A protein surface that mixes greasy patches with scattered charges asks two things of an antibody: to cover the hydrocarbon, and to supply partners for the polar groups it buries along the way. The target here, a bacterial microcompartment protein that forms a homohexamer, presents such a surface across a sheet and its neighbouring helices and loops. The structures are computed, and every verdict on binding likewise rests on a prediction about the interface, with nothing measured.

Target: MGDALGLIETQGLVACIEAADAMCKAANVELIGYENVGSGLVTAMVKGDVGAVKAAVESGLEAAQRVGTVVTSLVIARPHNDIQKIVAQYKVTE

Starting antibody Fv: VH: QVQLVQSGPEVKKPGTSMKISCKASGFNAKMRSIQWVRQARGQRLEWIGWILLGDGETNYAQKFQERVTITRDMSTSTAYMELSSLRSEDTAVYYCAAAYFTTYILIYWGQGTLVTVSS VL: DIQMTQSPSSLSASVGDRVTITCRASQSIDDYLNWYQQKPGRAPKLLIYAADDLLSGVPSRFSGSGSGTDFTLTISSLQPEDFATYYCQQDEELPPTFGQGTKLEIK

The two are predicted to dock like this:
């Protein structure tokens, strides 16, 4: 599994679940998990190869926008080693 | 909306310390960092350091390592940046910003806090 | 530290103009380059990350290009709200460093 990271942050959980579902269906990515950011904001994050993560975030953004509001989307194509270590500490195993 | 609200402007004498607060909606997000950047009048932005909200880990620019302390209080949703041994060249607007993890992609910014150091 | 040099330091332009701002790094930063817009008395606002990736909600008239040491920010058709100072920032290595800025003024 590659090291690129993708995230989508939405207003409300429903749009974020739609984003995560679409991301995982669109490409070979691993859902790292969800984080409740506060004030009704939720973030979904995936990892995988750069091309897969880019395709996933593009699809997830479109899916989330059909049902709600996307606040932020990002693709971090080559996270530095420090970021990879931090992500491993927060990875959800469910 | 993510919103970062900083404490008000301060006027300080050389040799003293200052401490700025940064209160954030969504501060309980474990996968975020709060980072501090300053800007003197007519100068470029200068990165100071970050605190990772999940475990409280910090990282400081070498220039500030001996004088800066960044802390967080999860119960009040507030981060703090303290700079000691102030000099006139520390006069600047100080910003807090939020990023995902410790990326240096600074998406959400506070309004800035002017700190003036003069005798 | 990686030094970031922008050019020009300032420029004047009219609404509707195509504007290009450049940023040069003192060593290769791959595509770890972000662009910010800052209006007087306000905090910077992120526009572009990873050299050419537009942040959600940023108008499509903004685009970025480049890799290695030479980068450009382009505004394809300048709008009244685009008059501001623009900063590039590398995030390849600690500490992240910023360019000196390019002030874009109304002609």
């Amino acid at each position: 599994m590659g090291d690129a990271l993708g995230l989508i942050e939405t207003q409300g959980l429903v749009a974020c679940i739609e984003a995560a579902d679409a991301m995982c269906k669109a490409a070979n990515v691993e859902l790292i998990g969800y984080e409740n950011v506060g004030s009704g904001l939720v973030t979904a994050m995936v990892k995988g190869d750069v091309g897969a993560v880019k395709a996933a975030v593009e699809s997830g953004l479109e899916a989330a926008q059909r049902v709600g509001t996307v606040v932020t989307s990002l693709v971090i194509a080559r996270p530095h080693n420090d970021i990879q270590k931090i992500v491993a500490q927060y990875k959800v195993t469910e | 909306q993510v919103q970062l609200v900083q404490s008000g402007p301060e006027v300080k004498k050389p040799g003293t310390s200052m401490k700025i607060s940064c209160k954030a909606s969504g501060f309980n997000a474990k996968m975020r960092s709060i980072q501090w950047v300053r800007q003197a009048r007519g100068q470029r932005l200068e990165w100071i350091g970050w605190i990772l909200l999940g475990d409280g880990e910090t990282n400081y620019a070498q220039k500030f390592q001996e004088r800066v302390t960044i802390t967080r209080d999860m119960s009040t949703s507030t981060a703090y940046m303290e700079l000691s041994s102030l000099r006139s060249e520390d006069t600047a607007v100080y910003y807090c910003a939020a990023a995902y993890f410790t990326t240096y992609i600074l998406i959400y910014w506070g309004q800035g806090t002017l700190v003036t150091v003069s005798s | 530290d990686i030094q970031m040099t922008q050019s020009p330091s300032s420029l004047s332009a009219s609404v509707g103009d195509r504007v290009t701002i450049t940023c040069r790094a003192s060593q290769s930063i791959d595509d770890y380059l972000n662009w910010y817009q800052q209006k007087p008395g306000r905090a910077p606002k992120l526009l572009i990350y990873a050299a050419d990736d537009l942040l959600s909600g940023v108008p499509s008239r903004f685009s970025g290009s480049g890799s290695g040491t030479d980068f450009t920010l382009t505004i394809s058709s300048l709008q009244p709200e685009d008059f501001a100072t623009y900063y590039c920032q590398q995030d390849e290595e600690l500490p992240p460093t910023f360019g000196q800025g390019t002030k874009l003024e109304i002609k």

Antibody residues are marked HC or LC, for heavy or light chain, and numbered sequentially along each chain. Unmarked residues belong to the target. At the outset, HC R32 and HC Y100 converge on E9, while the backbone of HC K30 and HC M31 hydrogen-bonds to E35. HC F101 lies against M45, I86 and V87, and the light chain meets the loop bearing R78 and H80.

The first design, HC F101W/LC S56L, is expected to enhance affinity. The larger indole keeps the phenylalanine's contacts and adds L5, L7, I76 and I83. In CDR-L2, leucine trades a hydrogen bond to the S73 backbone for packing against L61, V70 and T72. Both edits plausibly bury more nonpolar surface, though their shares cannot be separated. This becomes the best design so far.

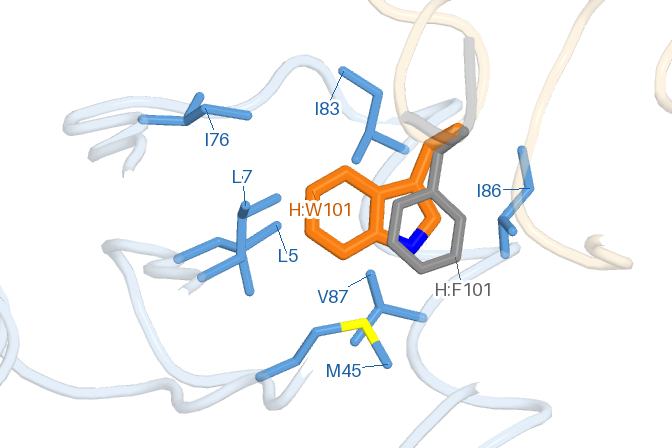
HC F101W beside L5, L7, M45, I76, I83, I86 and V87, with the old side chain gray, the new one orange and target residues blue. Throughout, dashed lines are the polar contacts of just the one model drawn; some don't hold up in repeat predictions, and the text doesn't count them.

With HC N28S/HC K30I/LC Y32L, binding is less likely, by the model, and the edits are dropped. HC S28 preserves a backbone hydrogen bond with V37, but HC I30 leans on V37 and the CDR-H1 bonds to E35 disappear. LC L32 only grazes R78, where tyrosine bonded to its backbone and covered both R78 and H80. Either loss could be responsible.

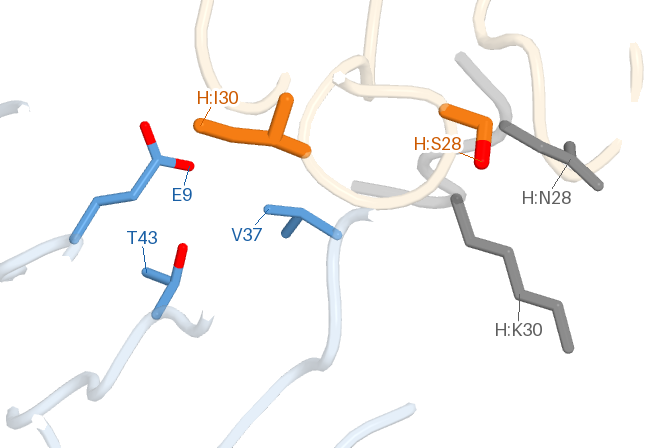
HC K30I and HC N28S near E9, V37 and T43, with the old binder laid onto the new pose.

LC D31S leaves predicted affinity about the same and is not kept. The CDR-L1 aspartate forms a salt bridge with R78, whereas serine finds no lasting partner. That ion pair may be worth little because water competes for both charges.

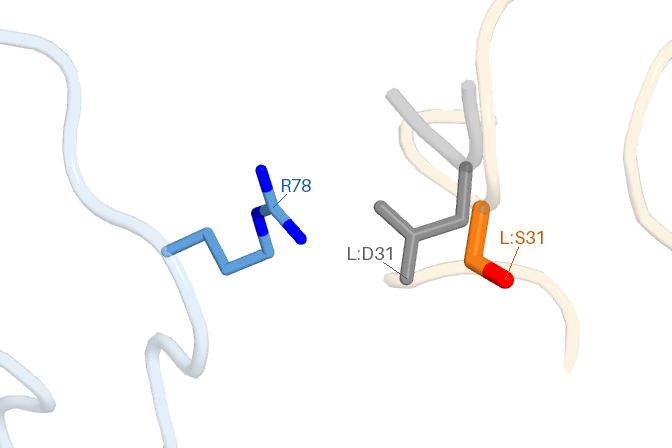
LC D31S and the target's R78.

HC F27A is also expected to make little difference, so phenylalanine stays. Ring and methyl group alike merely brush V37, leaving little to lose in this pose.

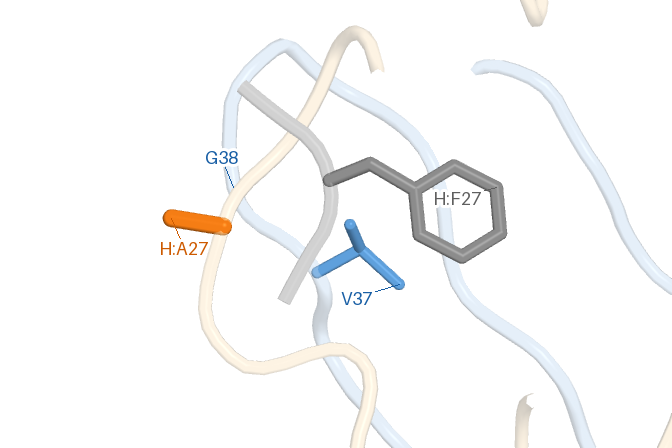
HC F27A beside V37 and G38.

HC A29Q/LC Y49Q is expected to reduce affinity and is set aside. The framework glutamine reproduces the tyrosine's contacts with L74 and the V75 backbone. HC Q29, however, gives up the alanine's contact with E35, and the antibody shifts, breaking both backbone bonds to that glutamate. The shift may explain the outcome, but either edit could cause it.

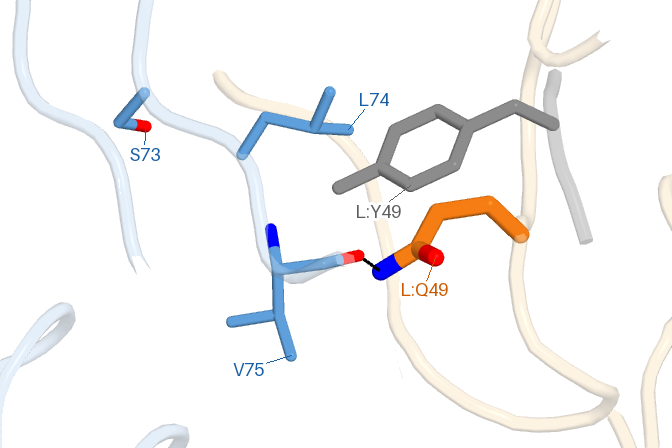
LC Y49Q beside S73, L74 and V75.

By the model, HC W101V/HC Y108R/LC L55M is less likely to bind than the best design so far. Valine reaches only I86 of the broad patch that tryptophan covers, and arginine loses the hydrogen bonds of HC Y108 to E9 and T72. LC M55 gains a contact with L74, apparently too little to offset these CDR-H3 losses. None is retained.

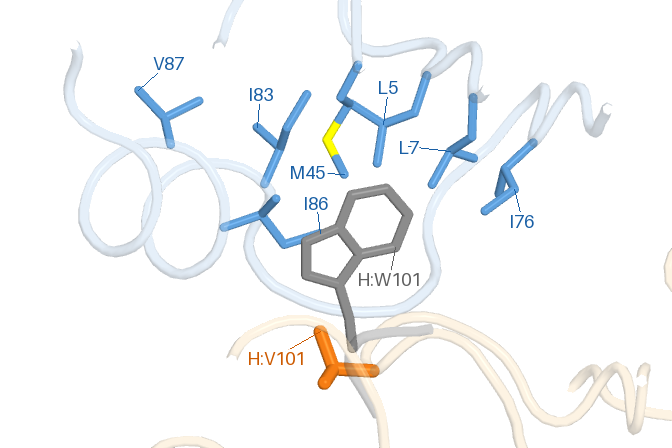
HC W101V facing L5, L7, M45, I76, I83, I86 and V87.

LC D31W is predicted to reduce affinity and is discarded. The indole settles on A77 in place of the R78 salt bridge, and across the interface CDR-H1 loses its bonds to E35. Since serine removes the same salt bridge harmlessly, the likelier problem is bulk that disturbs how the antibody sits.

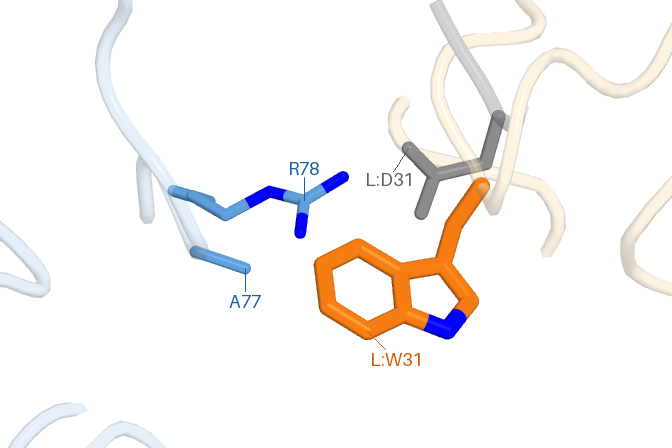
LC D31W beside A77 and R78.

HC K30L/LC L56S makes binding far less likely, by the model, and goes no further. The pair replaces a residue whose backbone bonds to E35 and removes the leucine lying on L61, V70 and T72. No reliable pose emerges, so new contacts cannot be read or blame assigned.

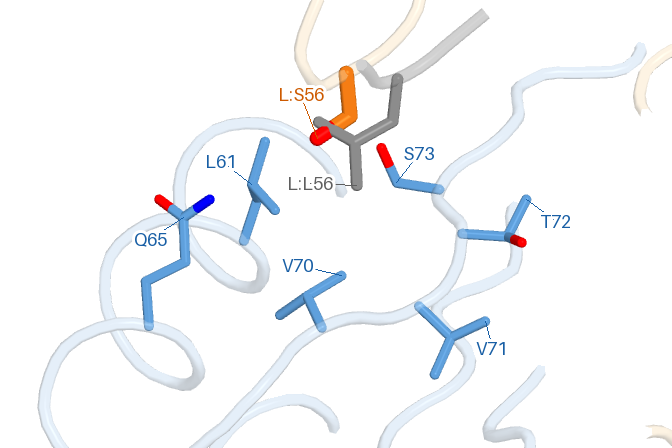
LC L56S with L61, Q65, V70, V71, T72 and S73.

For LC D31Q, expected affinity is essentially unchanged, and aspartate remains. Glutamine, like serine, makes no persistent contact, reinforcing the inference that this position can spare its charge if the replacement is modest in size and polar.

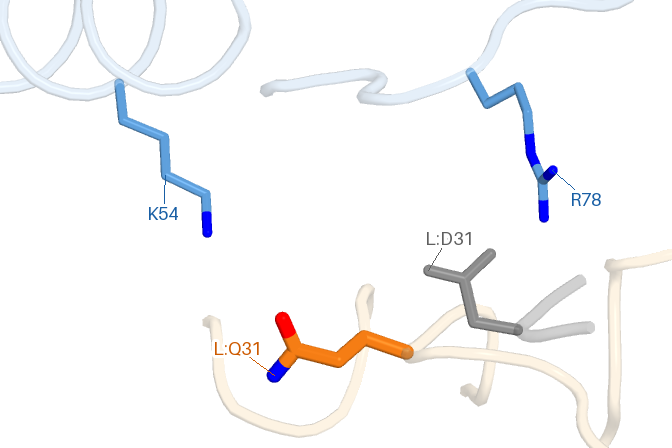
LC D31Q with K54 and R78.

HC G26S/HC N28L/HC W101F is expected to enhance affinity and becomes the best design so far. Where glycine only skims the target, serine bonds to the V37 backbone and rests on G38. HC L28 surrenders the asparagine's backbone bond with V37 and makes no stable contact. The restored phenylalanine covers less than tryptophan but holds M45, I86 and V87 and touches Y90. The gain may come from reseating CDR-H1; in any case, the larger ring is dispensable in this combination.

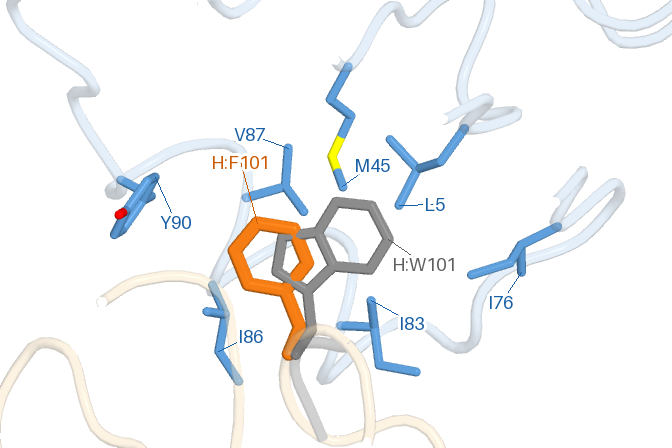
HC W101F among L5, M45, I76, I83, I86, V87 and Y90.

HC R32K makes the antibody more likely to bind, by the model, and is carried forward. Lysine keeps the salt bridge with E9 while shedding the arginine's contact with V37, and HC Y100 now packs against T72. The compact ammonium group may fit beside that tyrosine more easily than a broad guanidinium does.

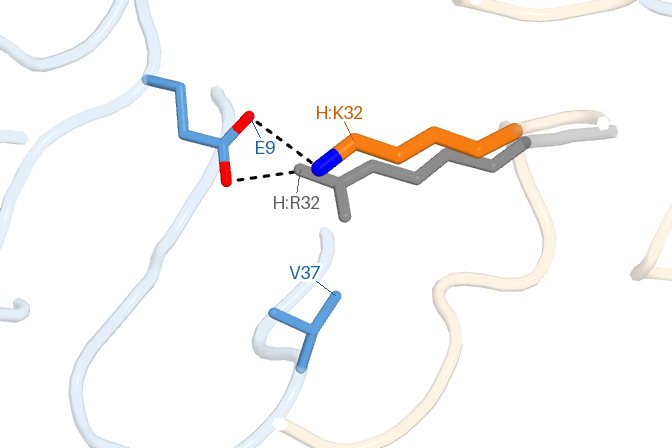
HC R32K beside E9 and V37.

Predicted affinity falls with HC S26G/HC K30N, which is not adopted. The serine, now lying against L41, gives way to a glycine with only glancing contacts, and HC F27 leaves G38. HC N30 keeps the backbone bond to E35 and adds contact with Y90. A looser start to CDR-H1 is a plausible cause, though the asparagine may contribute.

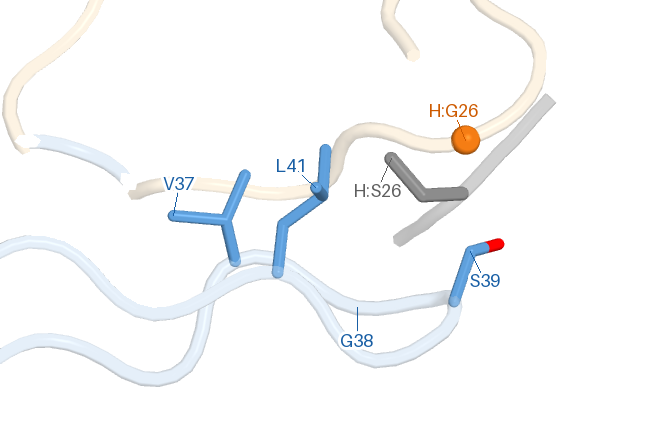
HC S26G near V37, G38, S39 and L41.

HC M31I is expected to reduce affinity sharply, so methionine stays. Its backbone bonds to E35 while its flexible side chain lies among E35, T43, M45 and Y90. With isoleucine, no dependable pose is found. The two are similarly hydrophobic, which suggests that a shorter, β-branched chain is the wrong shape for this space.

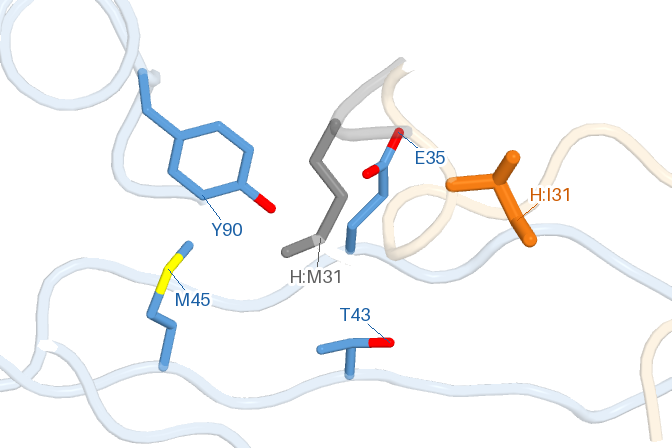
HC M31I with E35, T43, M45 and Y90, the variant laid onto the earlier design's pose.

HC A29L has no appreciable effect on expected affinity and is not taken up. Leucine keeps the alanine's contact with V37 and extends to E35, but hydrocarbon beside a carboxylate probably earns little.

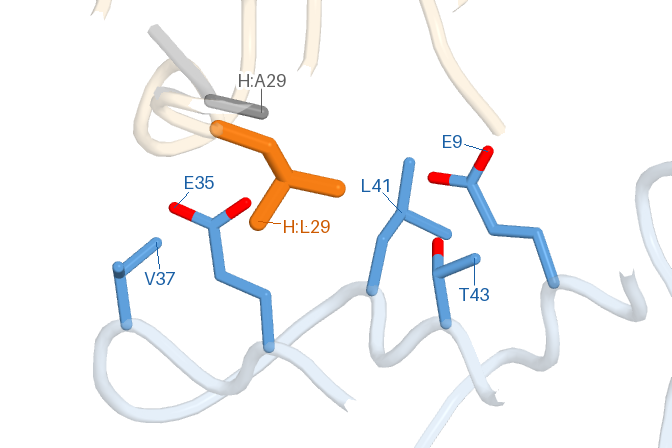
HC A29L among E9, E35, V37, L41 and T43.

LC D91H is far less likely to bind, by the model, and is rejected. The backbone bond from CDR-L3 to H80 survives, yet HC F101, HC T102 and HC T103 lose contacts with V87, I86 and I83, respectively. The local contact does not explain the drop; perhaps aspartate helps position CDR-H3 against the helix.

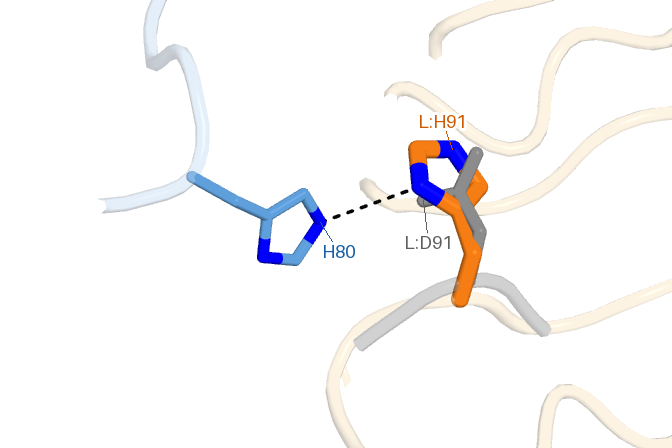
LC D91H beside the target's H80.

HC K32Y is expected to reduce affinity, and lysine is kept. Tyrosine hydrogen-bonds to E9 and rests on V37, but the salt bridge is gone. Taken with the arginine result, this suggests that E9 prefers a positive charge on a slender side chain.

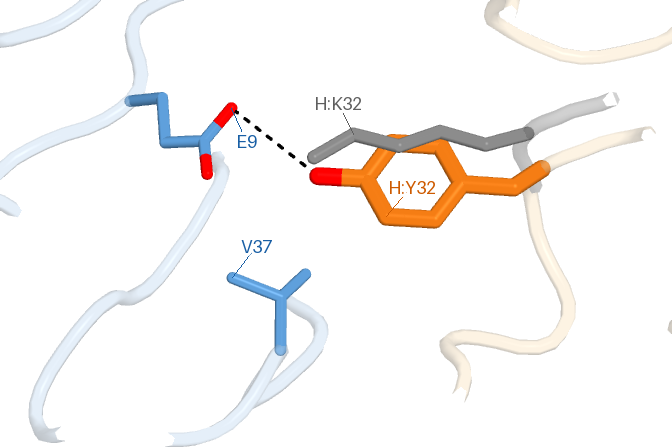
HC K32Y beside E9 and V37.

With HC Y100K/LC D53N, a large loss of affinity is predicted, and neither edit is kept. Lysine forms a salt bridge with E9 but abandons the ring's packing on L7 and T72. The pose shifts, and CDR-H1 loses its bonds to E35. LC position 53 hardly touches V75 as either residue, so the missing tyrosine is the stronger suspect, although it is not tested alone.

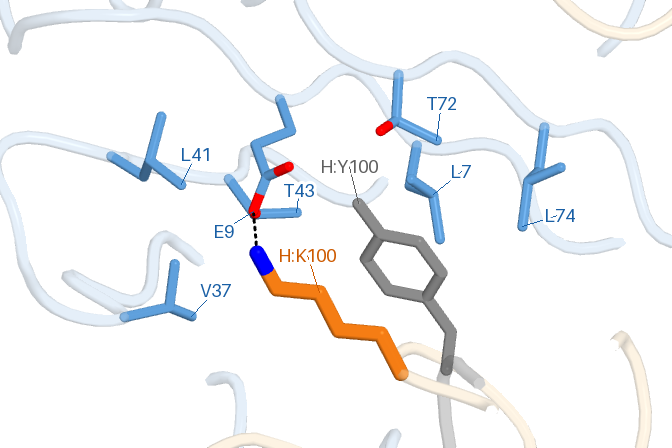
HC Y100K with L7, E9, V37, L41, T43, T72 and L74.

The best design overall carries HC G26S/HC N28L/HC R32K/LC S56L, with phenylalanine back at HC position 101. It is far more likely to bind than the start, by the model, though its predicted interface is only moderately certain.

Final antibody Fv: VH: QVQLVQSGPEVKKPGTSMKISCKASSFLAKMKSIQWVRQARGQRLEWIGWILLGDGETNYAQKFQERVTITRDMSTSTAYMELSSLRSEDTAVYYCAAAYFTTYILIYWGQGTLVTVSS VL: DIQMTQSPSSLSASVGDRVTITCRASQSIDDYLNWYQQKPGRAPKLLIYAADDLLLGVPSRFSGSGSGTDFTLTISSLQPEDFATYYCQQDEELPPTFGQGTKLEIK

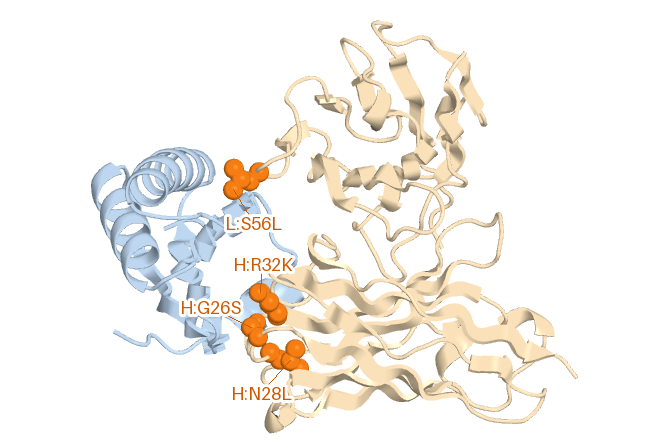
The final complex, with the target pale blue, the binder pale orange and side chains that differ from the start as orange spheres.

For this target, the predictions favor an unbranched methionine at HC 31, in a loop whose backbone reaches E35, and a lysine at HC 32 for E9. LC D91 is also preferred over histidine. Evidence from combined edits supports tyrosine at HC 100 over L7 and beside E9, an aromatic ring at HC 101 against M45, I86 and V87, and leucine at LC 56 on L61 and V70. More tentatively, it supports HC S26, HC K30, HC Y108 and LC Y32. HC 27 and HC 29 allow some variation, and LC 31 accepts serine or glutamine. The changes to avoid are β-branching at HC 31, loss of the charge at HC 32, a bulky ring at LC 31, and those that pull CDR-H1 off E35 or CDR-H3 off the helix bearing I83, I86 and V87.